Side-chain replacements in a nanobody against the ribonuclease VapC

The target was the ribonuclease VapC from Pseudomonadota, with this sequence: MTFVPDASIAAAWVLPDEDAPLADSALDRLGAETAKVPNVFWHELRNLLLTAQRRGRIDQRHADASIARLRLLPIMCPGETDDLQVMSLARSHQLTAYDASYLALAIREGCALVSLDRRLTGSAAAEGVPAFS

The starting nanobody, numbered sequentially along its chain, was: QVQLQESGGGLVQAGGSLRLSCAASGNNIVILYMGWYRQAPGKEREFVASIFGNGGTNYADSVKGRFTISRDNAKNTVYLQMNSLKPEDTAVYYCAVLGYSRSVRRILPEYWGQGTQVTVSS

In silico complex, binder last:
Amino acid sequence: MTFVPDASIAAAWVLPDEDAPLADSALDRLGAETAKVPNVFWHELRNLLLTAQRRGRIDQRHADASIARLRLLPIMCPGETDDLQVMSLARSHQLTAYDASYLALAIREGCALVSLDRRLTGSAAAEGVPAFS
Amino acid sequence: QVQLQESGGGLVQAGGSLRLSCAASGNNIVILYMGWYRQAPGKEREFVASIFGNGGTNYADSVKGRFTISRDNAKNTVYLQMNSLKPEDTAVYYCAVLGYSRSVRRILPEYWGQGTQVTVSS
């Protein structure tokens, strides 16, 4: 089994004081499953951690260690997204290209998309992507 | 927290075999990653092999085909079967574990074993 988490889900695994039961459920699944992500995932994750550092939620050592730890997890990037599909999904669902990349991957792999963003998860349901449970 | 118990090291002739094991324990811990690293005298610690919870494995080029990593999920134990040992495999071998704590709902810092000596004589 596999699933597609967005970067905010993965950030919740390493940030303090996150109350995100969906992220906890996704992390439990990594004990036995693989996560698949688009290339943009790591760029977004680094940005989320830098933002947390600038806000004083974490220091530099925590941010750097968090990236290193997440790299040890079975989070795979299976290759390039289809530009035409990404652009079509972004237009149809009023998504950023970043969010549409996650949706395109979930459709391609036939697996659940995990996100706290209701527009993204609603778009996934509209495309027939399996629910995460 | 996580506790690690390594075993299986020792002295062996070149061409021989050893099997290392590392048992991980802890309250409310999901083991996400288990790996073996080694450090020869005067050298930096280097990666040897790793295994994910889903069974995916990785190997350093220097050990591919000679070493096999496996795990027993029920025992939270990882094994390193080392065959066709060479003198350059002589090192202290360390088990490393990355876990998730259900109690604090986050990934924990990596835990390292105390190390077990492997000596391969010519």
């Amino acid at each position: 089994m596999t699933f597609v988490p967005d970067a905010s889900i993965a950030a919740a695994w390493v940030l303090p004081d996150e109350d995100a039961p969906l992220a906890d459920s996704a992390l439990d699944r990594l004990g036995a499953e693989t996560a698949k992500v688009p290339n943009v995932f790591w760029h977004e994750l680094r940005n989320l951690l830098l933002t947390a550092q600038r806000r004083g939620r974490i220091d530099q050592r925590h941010a750097d260690a968090s990236i290193a730890r997440l790299r040890l997890l079975p989070i795979m990037c299976p290759g390039e997204t289809d530009d035409l599909q990404v652009m079509s999904l972004a237009r149809s669902h009023q998504l950023t290209a970043y969010d549409a990349s996650y949706l395109a991957l979930a459709i391609r792999e036939g697996c659940a998309l995990v996100s706290l963003d209701r527009r993204l998860t609603g778009s996934a349901a509209a495309e027939g992507v399996p629910a995460f449970s | 927290q996580v506790q690690l118990q390594e075993s299986g090291g020792g002295l062996v002739q070149a061409g021989g075999s050893l099997r290392l094991s590392c048992a991980a324990s802890g309250n409310n811990i999901v083991i996400l990653y288990m790996g073996w690293y080694r450090q020869a005298p005067g050298k930096e610690r280097e990666f040897v092999a790793s295994i994910f919870g889903n069974g995916g494995t990785n190997y350093a080029d220097s050990v591919k085909g000679r070493f096999t990593i496996s795990r027993d999920n029920a025992k939270n134990t990882v094994y390193l079967q080392m065959n066709s040992l060479k003198p350059e495999d002589t090192a202290v071998y360390y088990c490393a574990v990355l876990g998730y704590s259900r109690s604090v709902r986050r990934i924990l810092p990596e835990y390292w074993g105390q190390g077990t000596q492997v000596t391969v004589s010519s």

Every structure and binding outcome described here was predicted by computation, and none was measured.

The first candidate carried G53K in the binder's CDR2 and ranked far better than the starting design. Gly53 had only grazed the target's Gly31 and Ala32, whereas the long lysine side chain rested against Gly31. The neighboring binder residue Asn54 traded its hydrogen bond to Thr34 for bonds to the backbone of Gly31 and Glu33, and the binder's Tyr100 gained one to Asp24. The benefit probably came from both added packing and a resettled loop. This candidate became the baseline, the best design so far, on which further replacements were made.

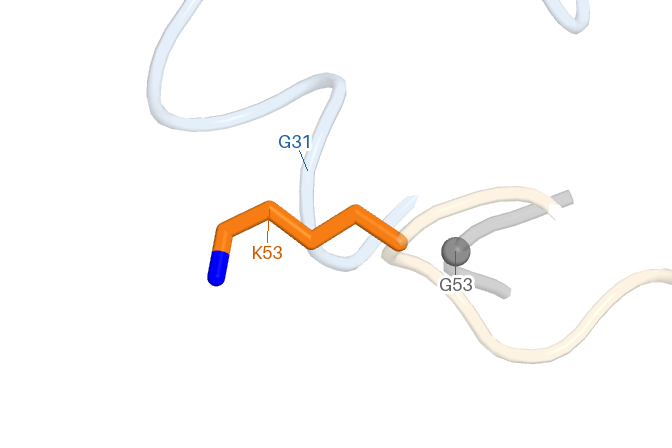
G53K beside the target's Gly31, with the old side chain gray, the new one orange and target residues blue. In every panel, a dashed line is a polar contact in that particular model; the text counts only contacts that most of the models share.

L32W/I107M, in CDR1 and CDR3, ranked far worse than the baseline and gave no reliable pose. The binder's Leu32 had lain at the edge of the target's Leu27 and Leu73, while Ile107 packed on Trp13, Arg69 and Leu73 and made a backbone hydrogen bond with Trp13. Either a bulky tryptophan or a flexible methionine might have upset the fit.

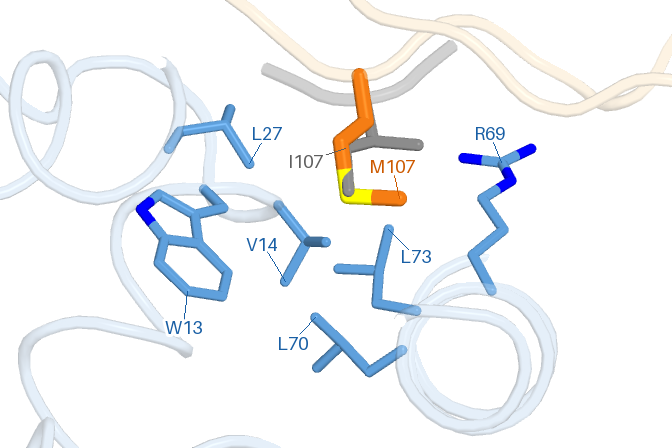
I107M with the target's Trp13, Val14, Leu27, Arg69, Leu70 and Leu73.

I107W alone also ranked far worse, and the complex could not be modelled with confidence. The space that isoleucine occupied among the target's Trp13, Arg69 and Leu73 was probably too small for an indole ring, however hydrophobic.

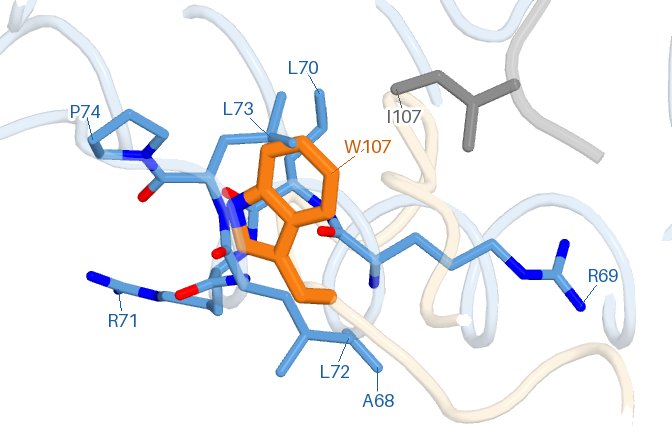
I107W laid onto the earlier design's pose, near the target's Arg69, Leu70 and Leu73.

With F52Y in CDR2, the candidate ranked far worse. Phe52 had packed on the target's Leu73 and Pro74. Tyrosine kept those contacts, reached Leu72 and hydrogen-bonded to its backbone, while the binder's Tyr100 lost its bond to Asp24. These modest changes did not readily explain so large a drop.

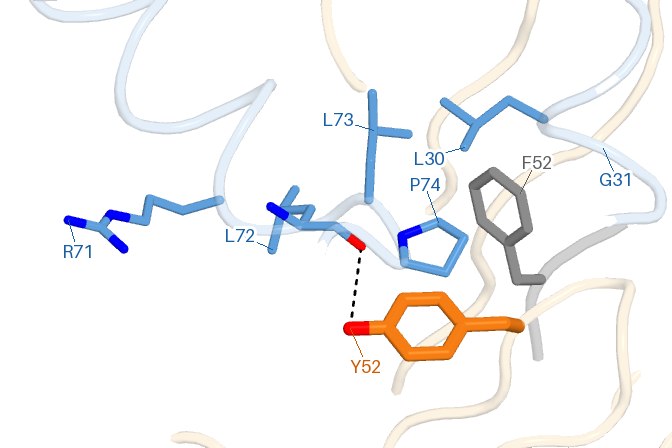
F52Y beside the target's Leu72, Leu73 and Pro74.

The pair N54H/I107L ranked better. Asn54 had bonded to the backbone of the target's Gly31 and Glu33 and packed on Ala32; histidine spread its ring across Ala32, Glu33 and Pro74 and hydrogen-bonded to Thr34. Leu107 kept the backbone bond with Trp13 and the contact with Leu73, but its packing moved from Trp13 and Arg69 toward Val14 and Leu27. The binder's Leu32 and Leu98 also settled against Leu73. Fuller coverage of this hydrophobic patch plausibly helped, although neither replacement could be credited separately. Both were carried into the new baseline.

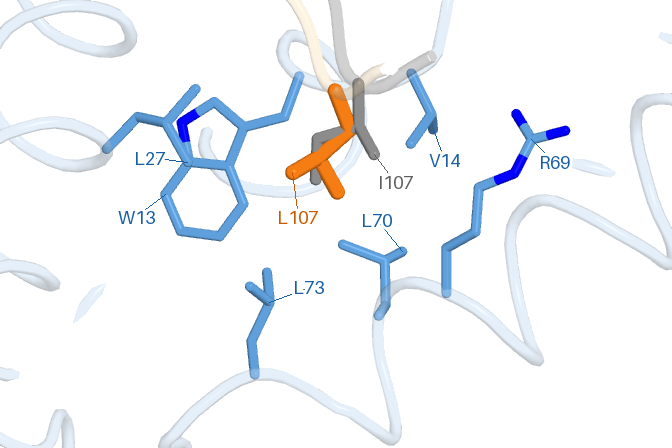
I107L among the target's Trp13, Val14, Leu27, Arg69, Leu70 and Leu73.

L32R ranked far worse, leaving no trustworthy pose. The binder's Leu32 now packed on the target's Leu30 and Leu73. Arginine would have brought a longer, charged side chain against these leucines, which suggested a preference for something compact and nonpolar.

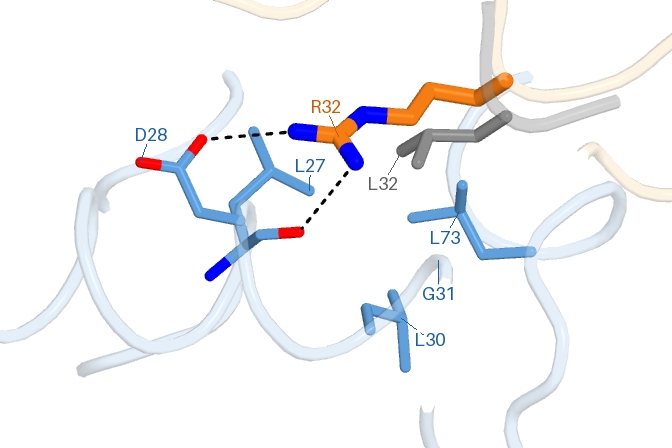
L32R near the target's Leu27, Asp28, Leu30, Gly31 and Leu73.

For R106Y in CDR3, the ranking was about level with the baseline. Arg106 had packed on the target's Trp13 and Pro16 and hydrogen-bonded to the backbone of Leu15. Tyrosine retained only the packing on Trp13, which apparently sufficed, but it brought no advantage and arginine stayed.

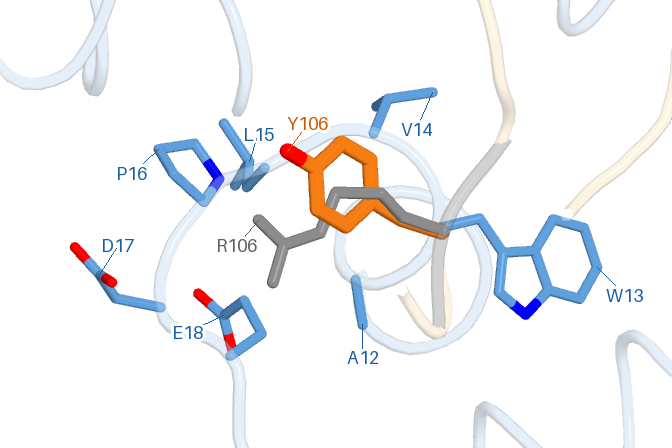
R106Y beside the target's Trp13, Leu15 and Pro16.

The CDR3 candidate L98R/L108V ranked far worse and had no dependable pose. The binder's Leu98 had packed on the target's Arg69, Leu72 and Leu73, whereas Leu108 only brushed Arg69. Placing a positive charge beside another arginine and against leucines was a likely difficulty, but an effect of valine on the loop could not be excluded.

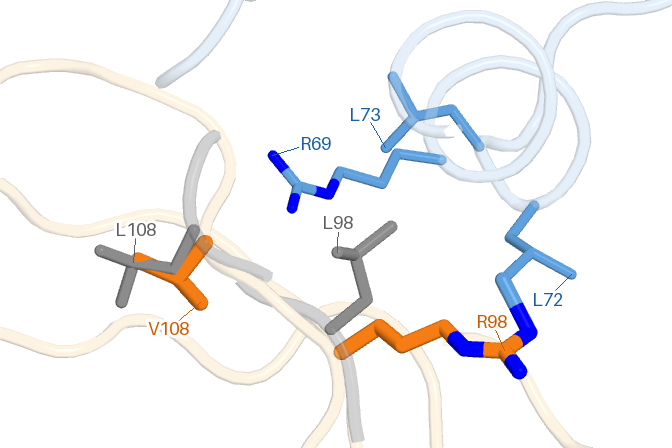
L98R/L108V with the target's Arg69, Leu72 and Leu73.

R106S ranked far worse too, with the binder's placement left uncertain. Serine was probably too short to reproduce either arginine's packing on the target's Trp13 and Pro16 or its reach to the backbone of Leu15.

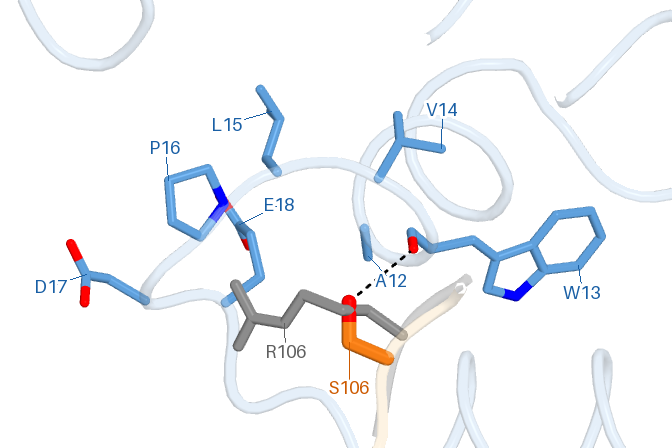
R106S near the target's loop from Leu15 to Glu18.

At the same position, R106F ranked far worse. Phenylalanine packed on the target's Trp13, Val14 and Leu15, but lacked arginine's hydrogen bond. Since tyrosine had been tolerated and serine had not, this position seemed to need both length and a polar tip. That inference was tentative, because tyrosine had shown no hydrogen bond to the target either.

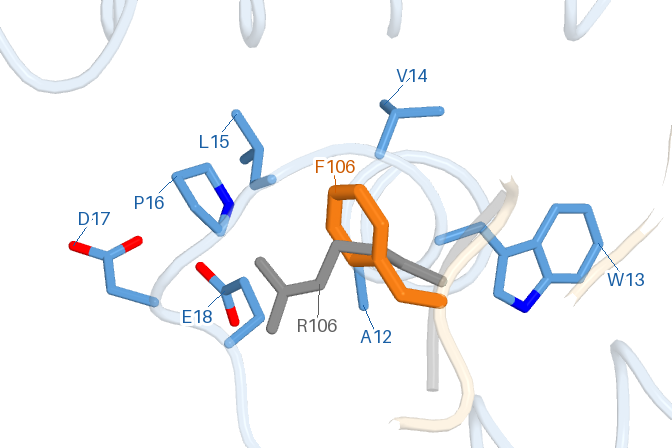
R106F with the target's Trp13, Val14, Leu15 and Pro16.

F52Y was then tried on the baseline containing His54 and Leu107, and here it ranked better. The ring kept phenylalanine's packing on the target's Leu73 and Pro74, the hydroxyl hydrogen-bonded to the backbone of Leu72 and Leu73, and no contact was lost elsewhere. The same replacement had fared much worse earlier, so its value evidently depended on the rest of the binder. Perhaps the nearby His54 helped position the ring. Tyr52 joined the baseline.

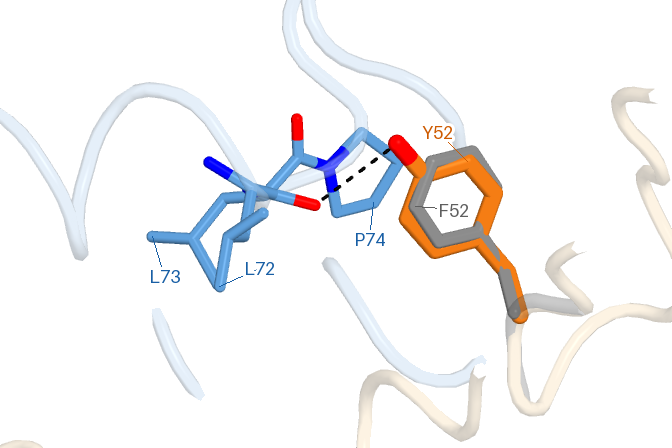
F52Y against the target's Leu72, Leu73 and Pro74.

Y100S/L108V ranked far worse, and no convincing complex emerged. The binder's Tyr100 had covered the target's Leu27, which a small serine could hardly do. However, L108V, at the fringe of Arg69, had also been present in an earlier candidate that ranked far worse, so the loss could not be assigned to serine alone.

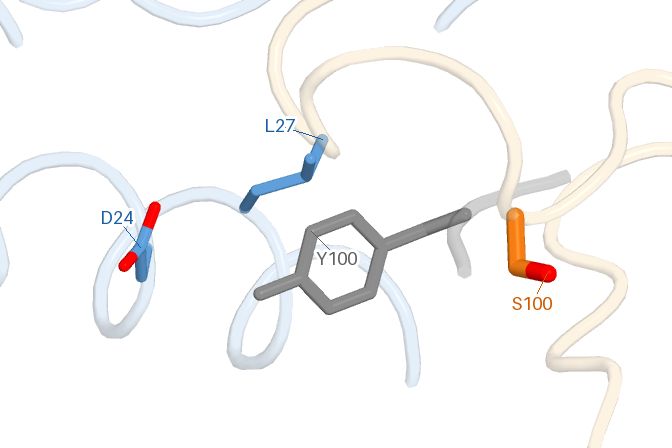
Y100S laid onto the earlier design's pose, beside the target's Asp24 and Leu27.

P109I/E110I, late in CDR3, left the ranking essentially unchanged. Position 109 only skimmed the target's Arg69 with either side chain, and Ile110 gave up glutamate's salt bridge to Arg69 for slight contact with it and Leu72. The binder's Arg105 gained hydrogen bonds to the backbone of Ala12 and Leu15, while His54 and Arg106 lost theirs to Gly31 and Leu15, respectively. The salt bridge was therefore dispensable in this combination, possibly because gains offset losses. The baseline was kept.

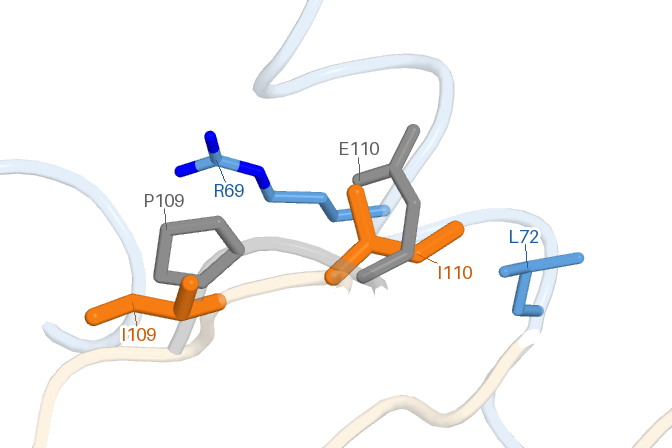
P109I/E110I near the target's Arg69 and Leu72.

R106I/L107F ranked far worse, and the binder shifted on the target. In this baseline Arg106 had hydrogen-bonded to the backbone of Leu15 and Glu18; isoleucine instead lay against the target's His62. Phe107 reached Arg69 and Leu70 but lost leucine's backbone bond with Trp13. The binder's Lys53 formed a salt bridge with Asp28, yet Leu32 came away from Leu73 and Tyr33 from Leu72. The new contacts apparently did not make up for the lost anchoring, whichever replacement caused the shift.

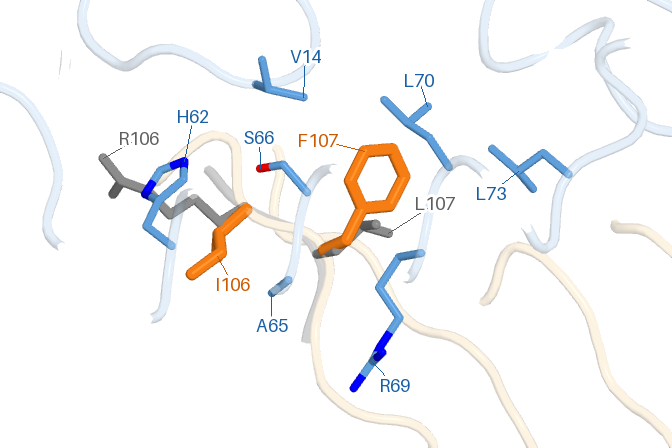
R106I/L107F with the old binder laid onto the new pose, near the target's Val14, His62, Arg69, Leu70 and Leu73.

Y52N ranked far worse and yielded no credible pose. Asparagine could form hydrogen bonds, but it probably lacked both the reach to the backbone of the target's Leu72 and Leu73 and the ring surface that tyrosine laid on Leu73 and Pro74.

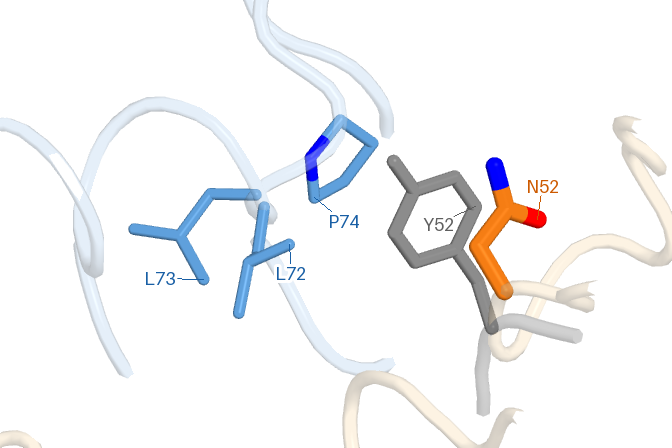
Y52N beside the target's Leu72, Leu73 and Pro74.

L32K/Y100W likewise ranked far worse, without a well-defined pose. Lysine put a charge where the binder's Leu32 had met the target's Leu30 and Leu73, echoing L32R, and tryptophan enlarged the ring that had rested on Leu27. The charge was a plausible cause, but Y100W was never tested alone.

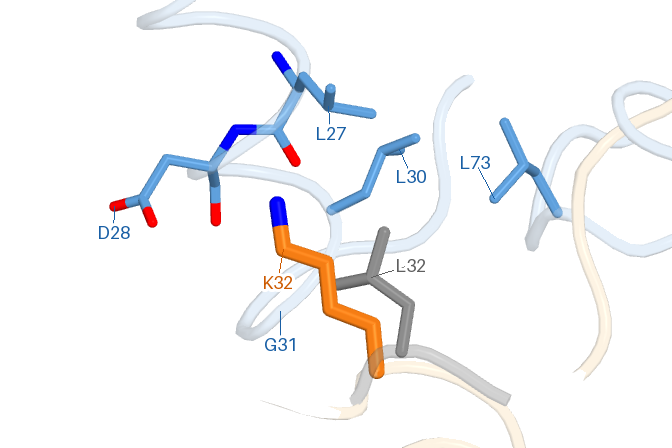
L32K laid onto the earlier design's pose, near the target's Leu27, Leu30 and Leu73.

The best design overall carried F52Y/G53K/N54H/I107L. It ranked far better than the start, and its interface was predicted with confidence. Its sequence was: QVQLQESGGGLVQAGGSLRLSCAASGNNIVILYMGWYRQAPGKEREFVASIYKHGGTNYADSVKGRFTISRDNAKNTVYLQMNSLKPEDTAVYYCAVLGYSRSVRRLLPEYWGQGTQVTVSS

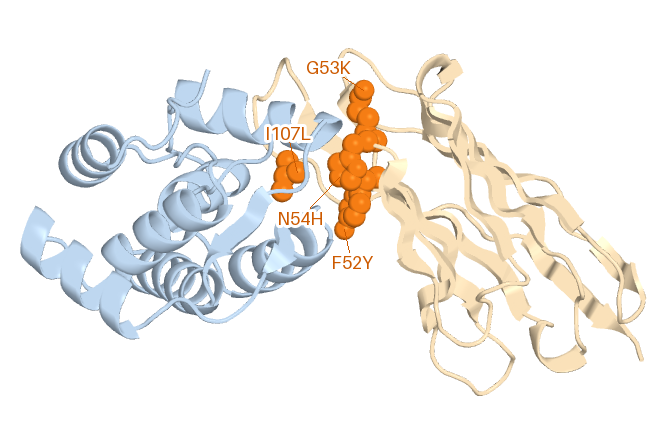
The whole final complex, with the target pale blue, the binder pale orange and the side chains that differ from the start as orange spheres.

The predictions favored a binder that covered the target's hydrophobic patch around Leu27, Leu30, Leu72 and Leu73 with well-fitted side chains: leucines at binder positions 32, 98 and 107, and tyrosines at 33 and 100. In CDR2 they favored lysine at 53 against the target's Gly31, histidine at 54 beside Ala32 to Thr34, and an aromatic ring at 52 over Leu73 and Pro74, with tyrosine preferred only once His54 and Leu107 were present.

At the polar rim, the favored design kept the backbone bond from Leu107 to the target's Trp13 and a long, polar-tipped side chain at 106. Its Arg105 paired with the target's Asp19 and Asp24, though that position was never varied, while positions 109 and 110 appeared permissive. The predictions disfavored a charge at 32, tryptophan at 107, a short side chain at 52, and serine or phenylalanine at 106. Evidence against changing 98, 100 and 108 came only from paired replacements and was less certain.